The starting design is a nanobody that lays its CDR3 loop alongside a strand of Immunity protein 50 from Streptomyces, pairing backbone with backbone. All structures and binding outcomes here are computed, and none has been tested experimentally.

Target: MSWTSLLRNPEGITSVYQGNPPDLVGVQLHEVVLRTDGQTLTLRLDLARYPEQPPRKWAVQRFNTTQVEISFSGIKEIALEGFGTDIRADVSLTSENGVTLDVTSSEARIRAVADTVFISKLTAYANEV

Starting nanobody: EVQLVESGGGVVQPGGSLRLSCAASGFTISDYSMYWYRQAAGIERELIASISRNGFTLYVDSVKGRFTISRDNSENTMYLQMNSLRAEDTGLYYCTAGPDHVIRLRGEGGYDYWGQGTLVTVSS

A model of the two together, with the target as the first chain:
Amino acid sequence: MSWTSLLRNPEGITSVYQGNPPDLVGVQLHEVVLRTDGQTLTLRLDLARYPEQPPRKWAVQRFNTTQVEISFSGIKEIALEGFGTDIRADVSLTSENGVTLDVTSSEARIRAVADTVFISKLTAYANEV
Amino acid sequence: EVQLVESGGGVVQPGGSLRLSCAASGFTISDYSMYWYRQAAGIERELIASISRNGFTLYVDSVKGRFTISRDNSENTMYLQMNSLRAEDTGLYYCTAGPDHVIRLRGEGGYDYWGQGTLVTVSS
């Protein structure tokens, strides 16, 4: 089941990827932030695959990387295990009673339970290696 | 000059307690989220506890229930009370500050100031 089916606002990413968005396995997870004023958790990550038919505005700028901010509202619990700064992670979203987020990397794990999940930002850039 | 100075480290037996201090000068901690990290020999620095500007606290599971982070804005100082210490708590403890209203659980940036650390050794 695609993680995008859990989003409040799946239309943007679904349109960009022609109904076939990438999974969240082995993504470059740049940031995990908890906003204490609204109990919102936000992930900022690069998707594993750039779209084959990108929006025109992205194509003319020769971007090659899609970045999303995925926000979780109504945070009910957070658990942090281990440590590390490894940017690469597997991100799992499941729906059992609300939304459960599970972020795992080689040495660290973040687990959170929230009411809802949505994309708060969808953008692209040129990542030069 | 902007500085963060950690103190209160030392040698302690398992089950013992220590209280670490992080004294700030050159800026006011009341506008920041504050963090404690630790670094064991040969491994990466790990976040262990954080406290937001509003007093919201978060701990990694390995220290939850044993460590208490606190801040005293009038003294411009953050503290870490460490109880029931274990051998795996040995390491260099650092404090740092980041943007207000957020607690950064993972990621780069937002950390403008670091101290040199204070050493905690838990030996049997």
């Amino acid at each position: 089941m695609s993680w995008t089916s859990l989003l409040r606002n799946p239309e943007g990413i679904t349109s960009v990827y022609q109904g076939n968005p990438p999974d969240l396995v082995g993504v470059q997870l740049h940031e995990v932030v908890l906003r204490t004023d609204g109990q919102t958790l936000t992930l900022r990550l690069d998707l594993a695959r750039y779209p084959e038919q990108p929006p025109r505005k992205w194509a003319v700028q020769r971007f090659n990387t899609t970045q999303v901010e995925i926000s979780f509202s109504g945070i009910k619990e957070i658990a942090l295990e281990g440590f590390g700064t490894d940017i690469r992670a597997d991100v799992s979203l499941t729906s059992e009673n609300g939304v459960t987020l599970d972020v795992t990397s080689s040495e660290a794990r973040i687990r959170a339970v929230a009411d809802t999940v949505f994309i708060s930002k969808l953008t692209a850039y040129a990542n030069e290696v | 000059e902007v500085q963060l100075v950690e103190s209160g480290g030392g040698v302690v037996q398992p089950g013992g307690s220590l209280r670490l201090s992080c004294a700030a000068s050159g800026f006011t901690i009341s506008d920041y989220s504050m963090y404690w990290y630790r670094q064991a020999a040969g491994i990466e620095r790990e976040l262990i506890a954080s406290i937001s500007r509003n007093g919201f606290t978060l701990y990694v599971d390995s220290v939850k229930g044993r460590f208490t982070i606190s801040r005293d804005n009038s003294e411009n100082t953050m503290y870490l009370q460490m109880n029931s210490l274990r051998a795996e708590d040995t390491g260099l403890y650092y404090c740092t500050a980041g943007p207000d209203h957020v607690i950064r659980l993972r990621g780069e940036g937002g950390y403008d100031y670091w101290g040199q650390g204070t050493l905690v050794t838990v030996s049997s």

With each chain numbered sequentially, binder residues 101 to 106 run against the target stretch from L29 to T36. Nearby, the binder's CDR2 rests on target L34, T36 and L80, while its framework reaches L80 and F83.

Round 1 tries L105W. Binder L105 makes a backbone hydrogen bond to target V32 and sits against V32 and L80. Predicted binding strongly favors the starting design. The variant has no reliable placement, perhaps because tryptophan is too bulky for this hydrophobic spot.

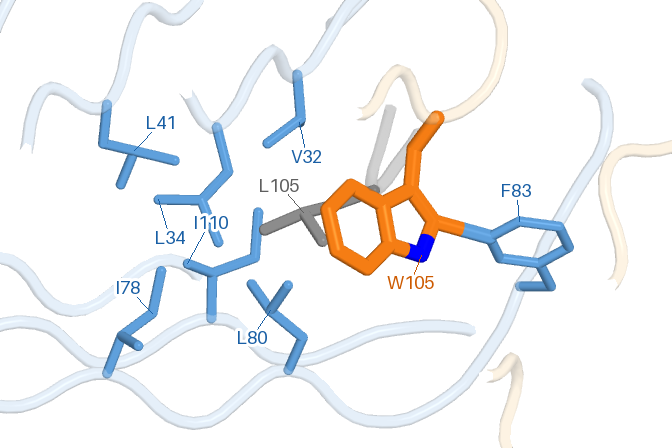
L105W near target V32, L80 and F83, with the old side chain gray, the new one orange and target residues blue. Throughout, dashed lines are the polar contacts of just the one model drawn; a bond that most other predictions lack is treated as absent in the text.

Round 2 pairs I103P with R106S. Binder I103 bonds to the backbone of target L34, while R106 bonds to target V32, D86 and S105. The variant is predicted to fall far short of the working design. Proline lacks a backbone NH and could break the strand pairing, though losing arginine may also matter.

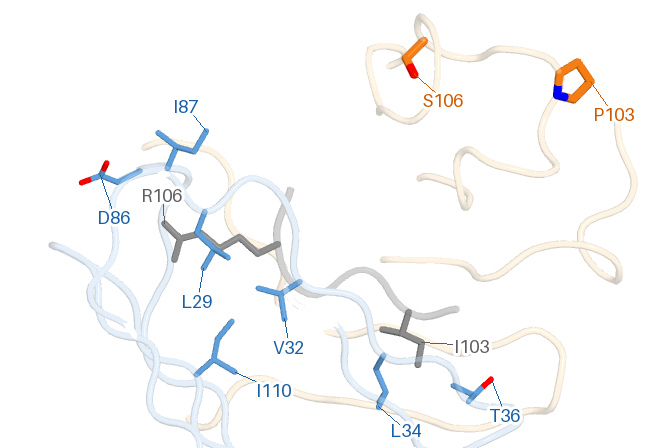
I103P and R106S overlaid on the earlier pose, near target V32, L34 and D86.

Round 3 combines V102L and I103Y. The valine lies against target V33 and R35, and the isoleucine against T36. Predicted affinity is severely compromised. No convincing complex forms, so neither mutation can be singled out.

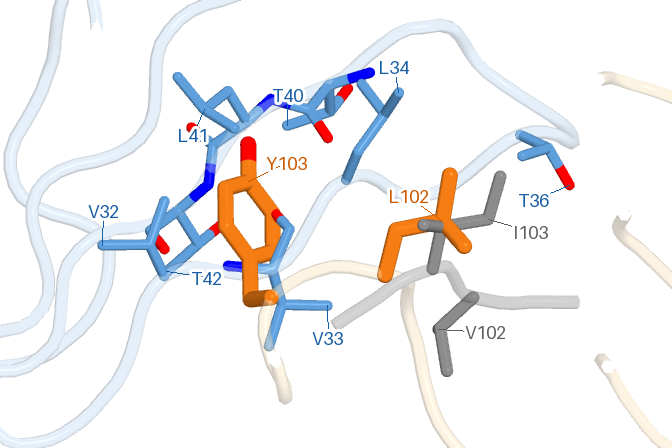
V102L and I103Y overlaid on the earlier pose, near target V33, L34 and T36.

Round 4 tests V102Q with G107L, replacing that same valine and a glycine that grazes target H30 and E31. Modeled binding is greatly diminished. Glutamine may suit the nonpolar V33 poorly, or leucine may crowd the loop.

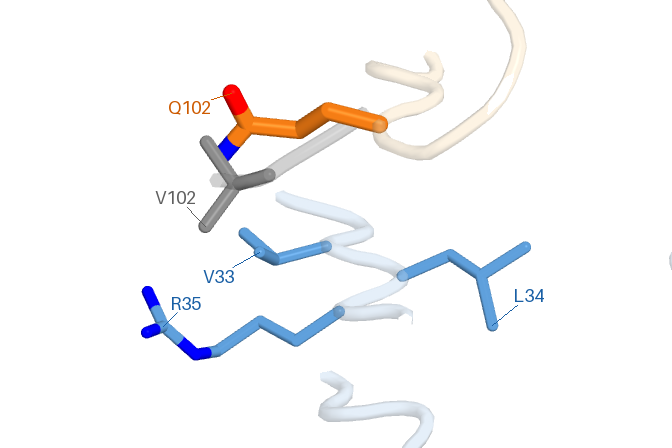
V102Q beside target V33, L34 and R35.

Round 5 makes H101D, where the histidine shares a backbone hydrogen bond with target T36. The predicted advantage goes to the variant, which becomes the working design. The backbone bond survives, but aspartate sits near the similarly charged target D37, and binder R104 loses its packing against target E31. These contacts do not explain the gain.

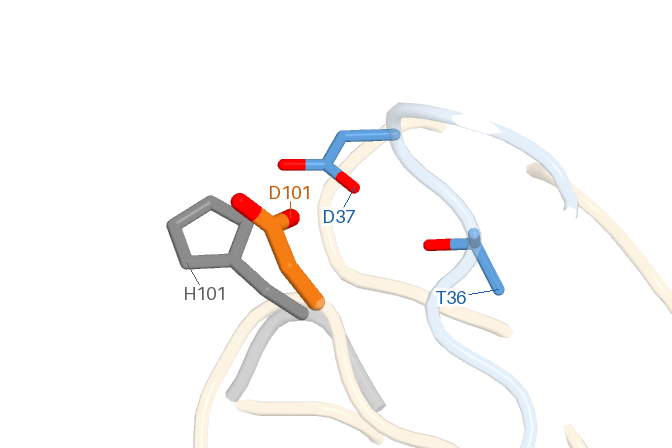
H101D beside target T36 and D37.

Round 6 tries I103H and R106K, at positions that pair with the backbone of target L34 and V32. The model has this variant badly underperforming the working design, with no settled pose. Histidine's polarity or lysine's more limited hydrogen bonding could be responsible.

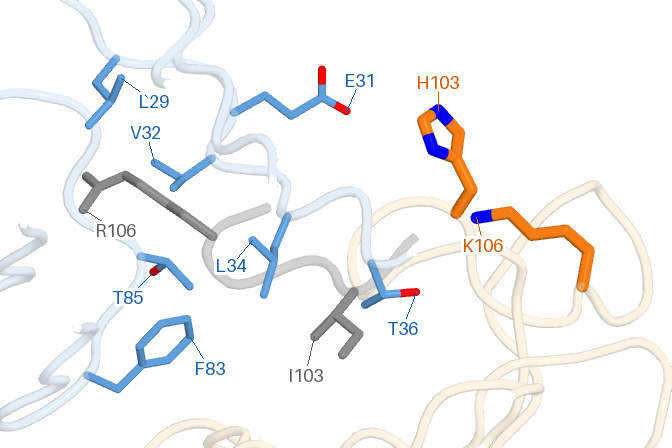
I103H and R106K overlaid on the earlier pose, near target L29, V32 and L34.

Round 7 introduces V102F and R104F. Both old residues touch target V33, and the arginine forms a salt bridge with E31. Expected affinity drops sharply. Phenylalanine cannot replace that charge pair, which is a plausible cause but not an isolated one.

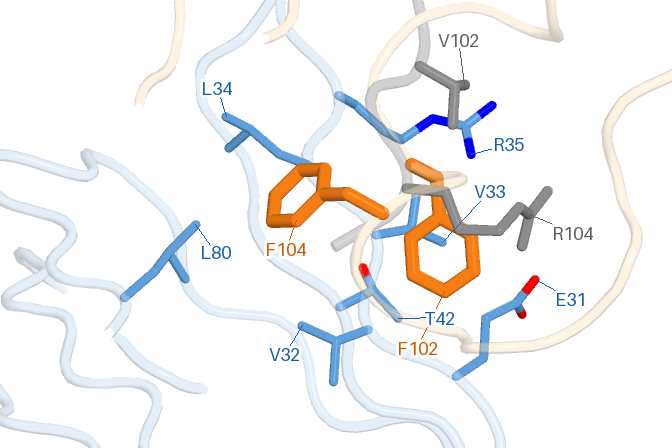
V102F and R104F overlaid on the earlier pose, near target E31, V33 and R35.

Round 8 combines S52T in CDR2 with D101Y, changing two residues that contact target T36. Computed binding is much weaker, and the binder's position becomes uncertain. Both replacements are larger and might crowd T36.

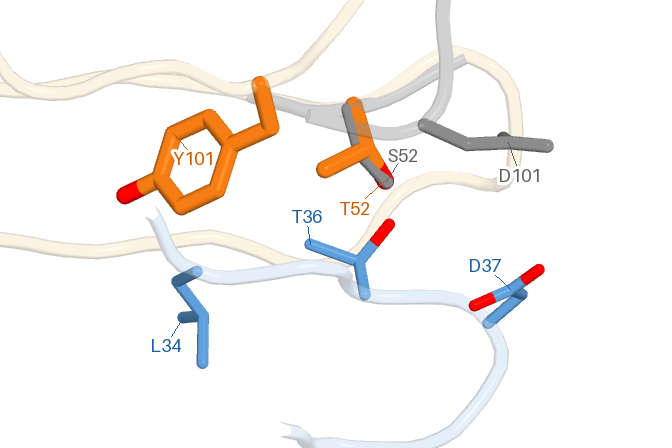
S52T and D101Y overlaid on the earlier pose, near target T36 and D37.

Round 9 tests D101A and R106D. The aspartate bonds to target T36, while the arginine leans on target L29 and V32. The working design wins the predicted comparison by a wide margin. A new negative charge near target E31 and D86 may be repelled, although the alanine could contribute too.

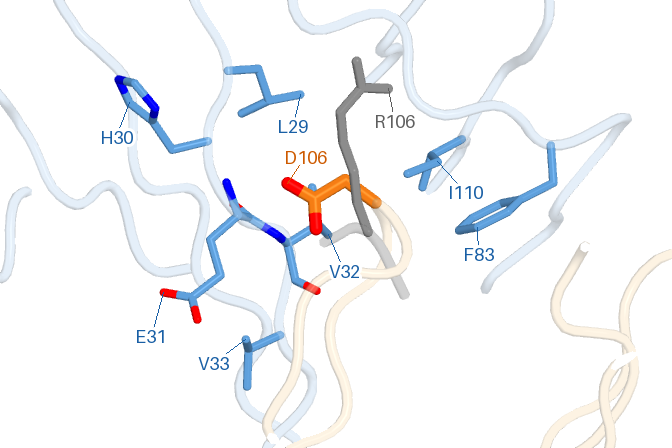
R106D overlaid on the earlier pose, near target L29, E31 and V32.

Round 10 makes L105F, replacing the leucine against target V32 and L80. The variant is expected to perform far below the working design and finds no dependable pose. Phenylalanine is also hydrophobic, which suggests that size and shape matter here.

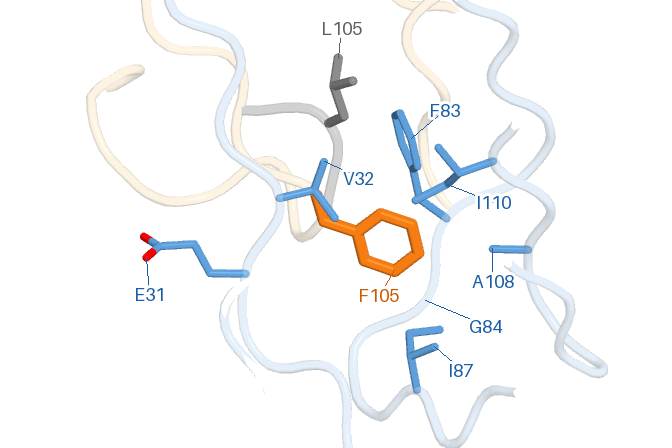
L105F near target V32, F83 and I87.

Round 11 tries V102W, where the valine rests on target V33. Modeled affinity is heavily compromised. There are no trustworthy new contacts to inspect, but tryptophan's fused rings may not fit this version of the loop.

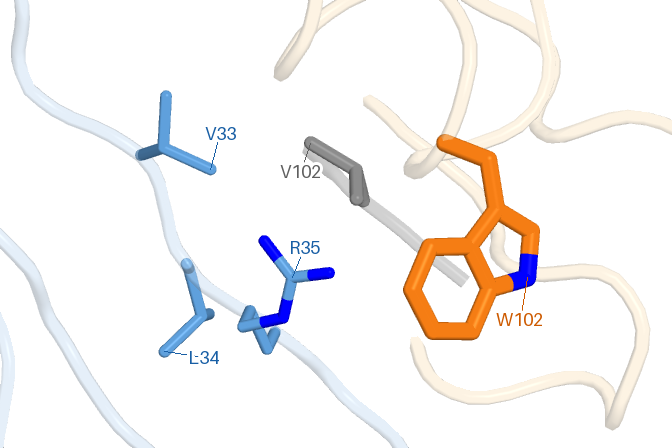
V102W overlaid on the earlier pose, beside target V33 and R35.

Round 12 pairs F56M with G107D. The CDR2 phenylalanine covers target L34, T36 and Q39, and the glycine just brushes H30. Predicted binding falls steeply. Losing a flat aromatic surface could hurt, as could adding an acid to an already acidic neighborhood.

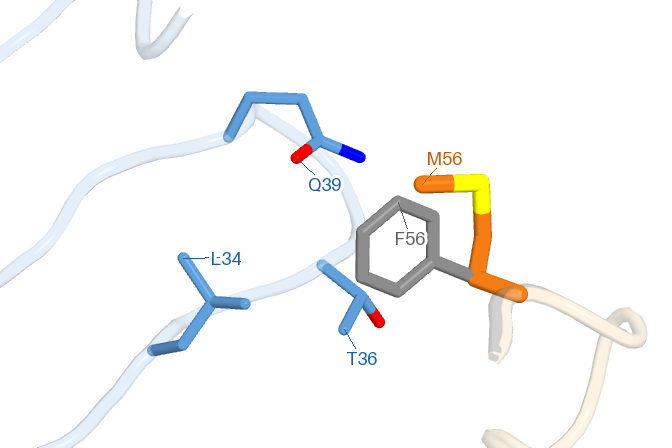
F56M overlaid on the earlier pose, near target L34, T36 and Q39.

Round 13 combines F56V and R104K, changing that phenylalanine and the arginine paired with target E31. The predicted advantage stays with the working design, and the variant cannot be placed with confidence. Valine offers less surface, and lysine keeps the charge with shorter reach, so either might loosen the fit.

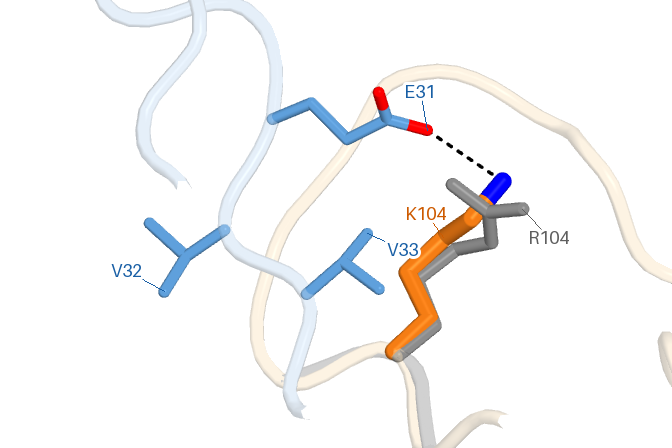
R104K beside target E31, V32 and V33.

Round 14 tests G107S with E108D. The glycine only skims target H30, and the glutamate has no lasting target contact. The variant is predicted to outperform the working design, and both mutations carry forward.

Binder S107 now hydrogen bonds to the backbone of target L29, H30 and D86, and nestles against H30, F83 and I87. D108 makes no steady contact. Elsewhere, binder R104 and L105 gain packing on target E31 and F83 respectively, while binder E46 leaves F83, and S52 and D101 lose their contacts with T36. Serine's small hydroxyl side chain probably anchors this end of the loop, though its effect is not separated from that of E108D.

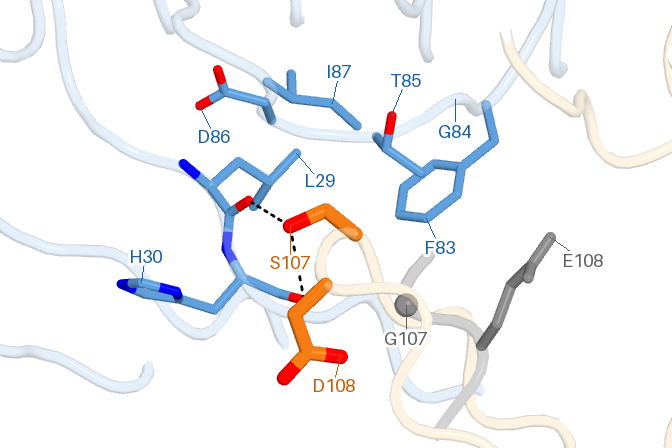
G107S and E108D with target L29, H30, F83, D86 and I87.

Round 15 tries I103F and L105M. These positions pair with the backbone of target L34 and V32, and the leucine also touches F83. Computed affinity is much poorer, with no clear docking arrangement. A bulkier ring or a more flexible chain may unsettle the paired strands.

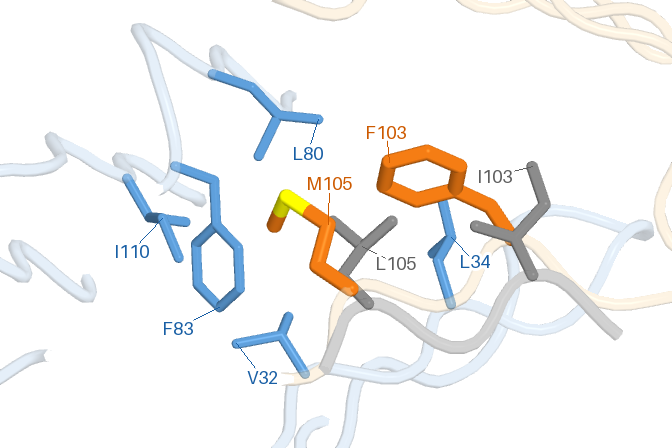
I103F and L105M near target V32, L34, L80 and F83.

Round 16 introduces G98S and V102Y. The glycine has no steady target contact, while the valine sits on target V33 and R35. Predicted binding is enhanced, and the pair joins the working design. Tyrosine keeps both contacts and adds a hydrogen bond to R35, which may explain the gain. S98 stays off the target but could influence loop shape.

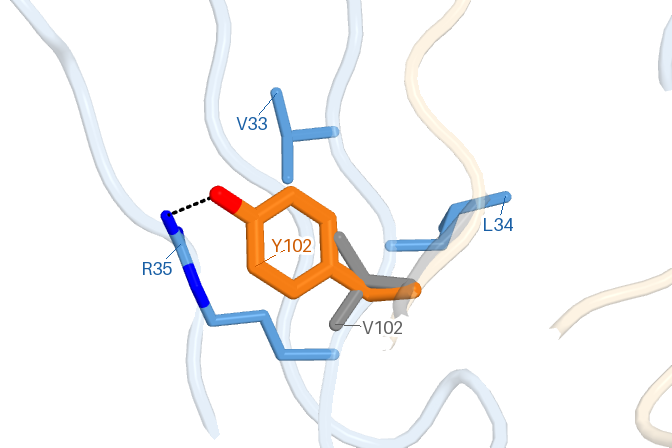
V102Y beside target V33, L34 and R35.

Round 17 combines Y102F and L105D. The tyrosine bonds to target R35, and the leucine lies against V32 and F83. The prediction heavily favors the working design, leaving the variant without a credible pose. Placing a charge on that hydrophobic patch is probably costly, and the tyrosine hydroxyl disappears as well.

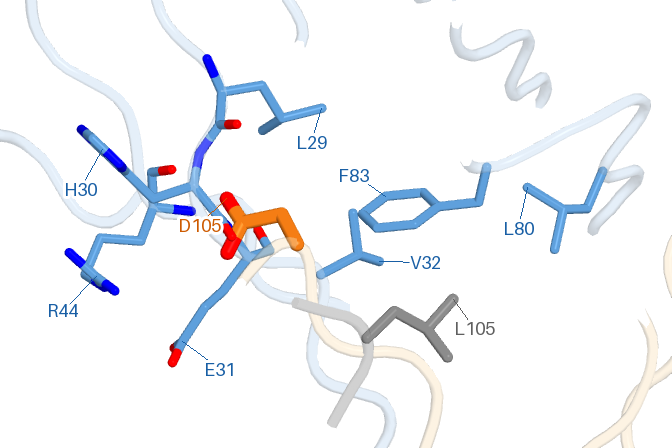
L105D overlaid on the earlier pose, near target V32, L80 and F83.

Round 18 makes Y111F at a CDR3 position with no persistent target contact. The variant is predicted to underperform the working design. Phenylalanine makes no steady contact either, and binder R104 no longer sits close to the positive target R35. Neither observation explains the loss, though the hydroxyl might support the loop internally.

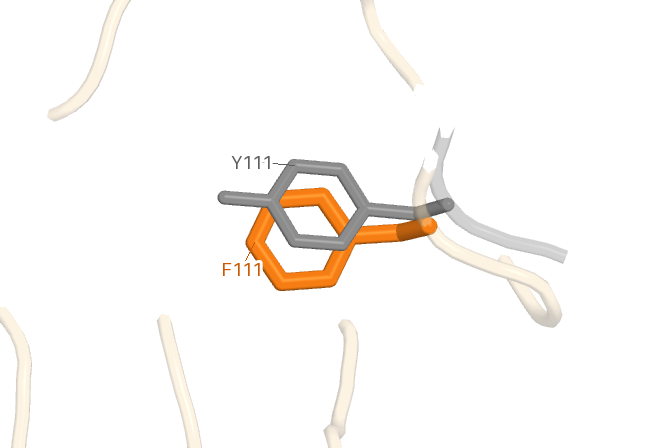
Y111F, with no target residue close enough to be drawn.

The best design overall comes from round 16 and carries G98S, H101D, V102Y, G107S and E108D. It is predicted to bind far better than the start, with a confidently modeled interface.

Final nanobody: EVQLVESGGGVVQPGGSLRLSCAASGFTISDYSMYWYRQAAGIERELIASISRNGFTLYVDSVKGRFTISRDNSENTMYLQMNSLRAEDTGLYYCTASPDDYIRLRSDGGYDYWGQGTLVTVSS

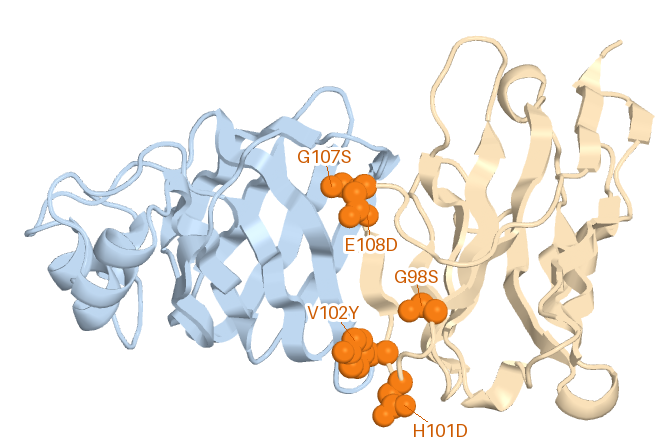
The final complex, with the target pale blue, the binder pale orange and mutated side chains as orange spheres.

For this target, the predictions favor a CDR3 that pairs with the backbone of target V32 and L34 through binder L105 and I103. Around that aliphatic core, they favor tyrosine at 102 against target V33 and R35, arginines at 104 and 106 forming salt bridges with target E31, and a small, polar serine at 107 bonding to the target backbone. The tyrosine and serine each arrive with a second mutation, so their individual credit is inferred. Binder F56, L58, V60 and L47 add hydrophobic cover over target L34, L80 and F83. Aspartate at 101 and tyrosine at 111 are also preferred, for reasons the contacts leave open.

The clearest things to avoid, each tested alone, are phenylalanine or tryptophan at 105, tryptophan at 102 and, less severely, phenylalanine at 111. Every variant that replaces binder F56, I103, R104 or R106 also loses predicted binding, although those changes always come in pairs.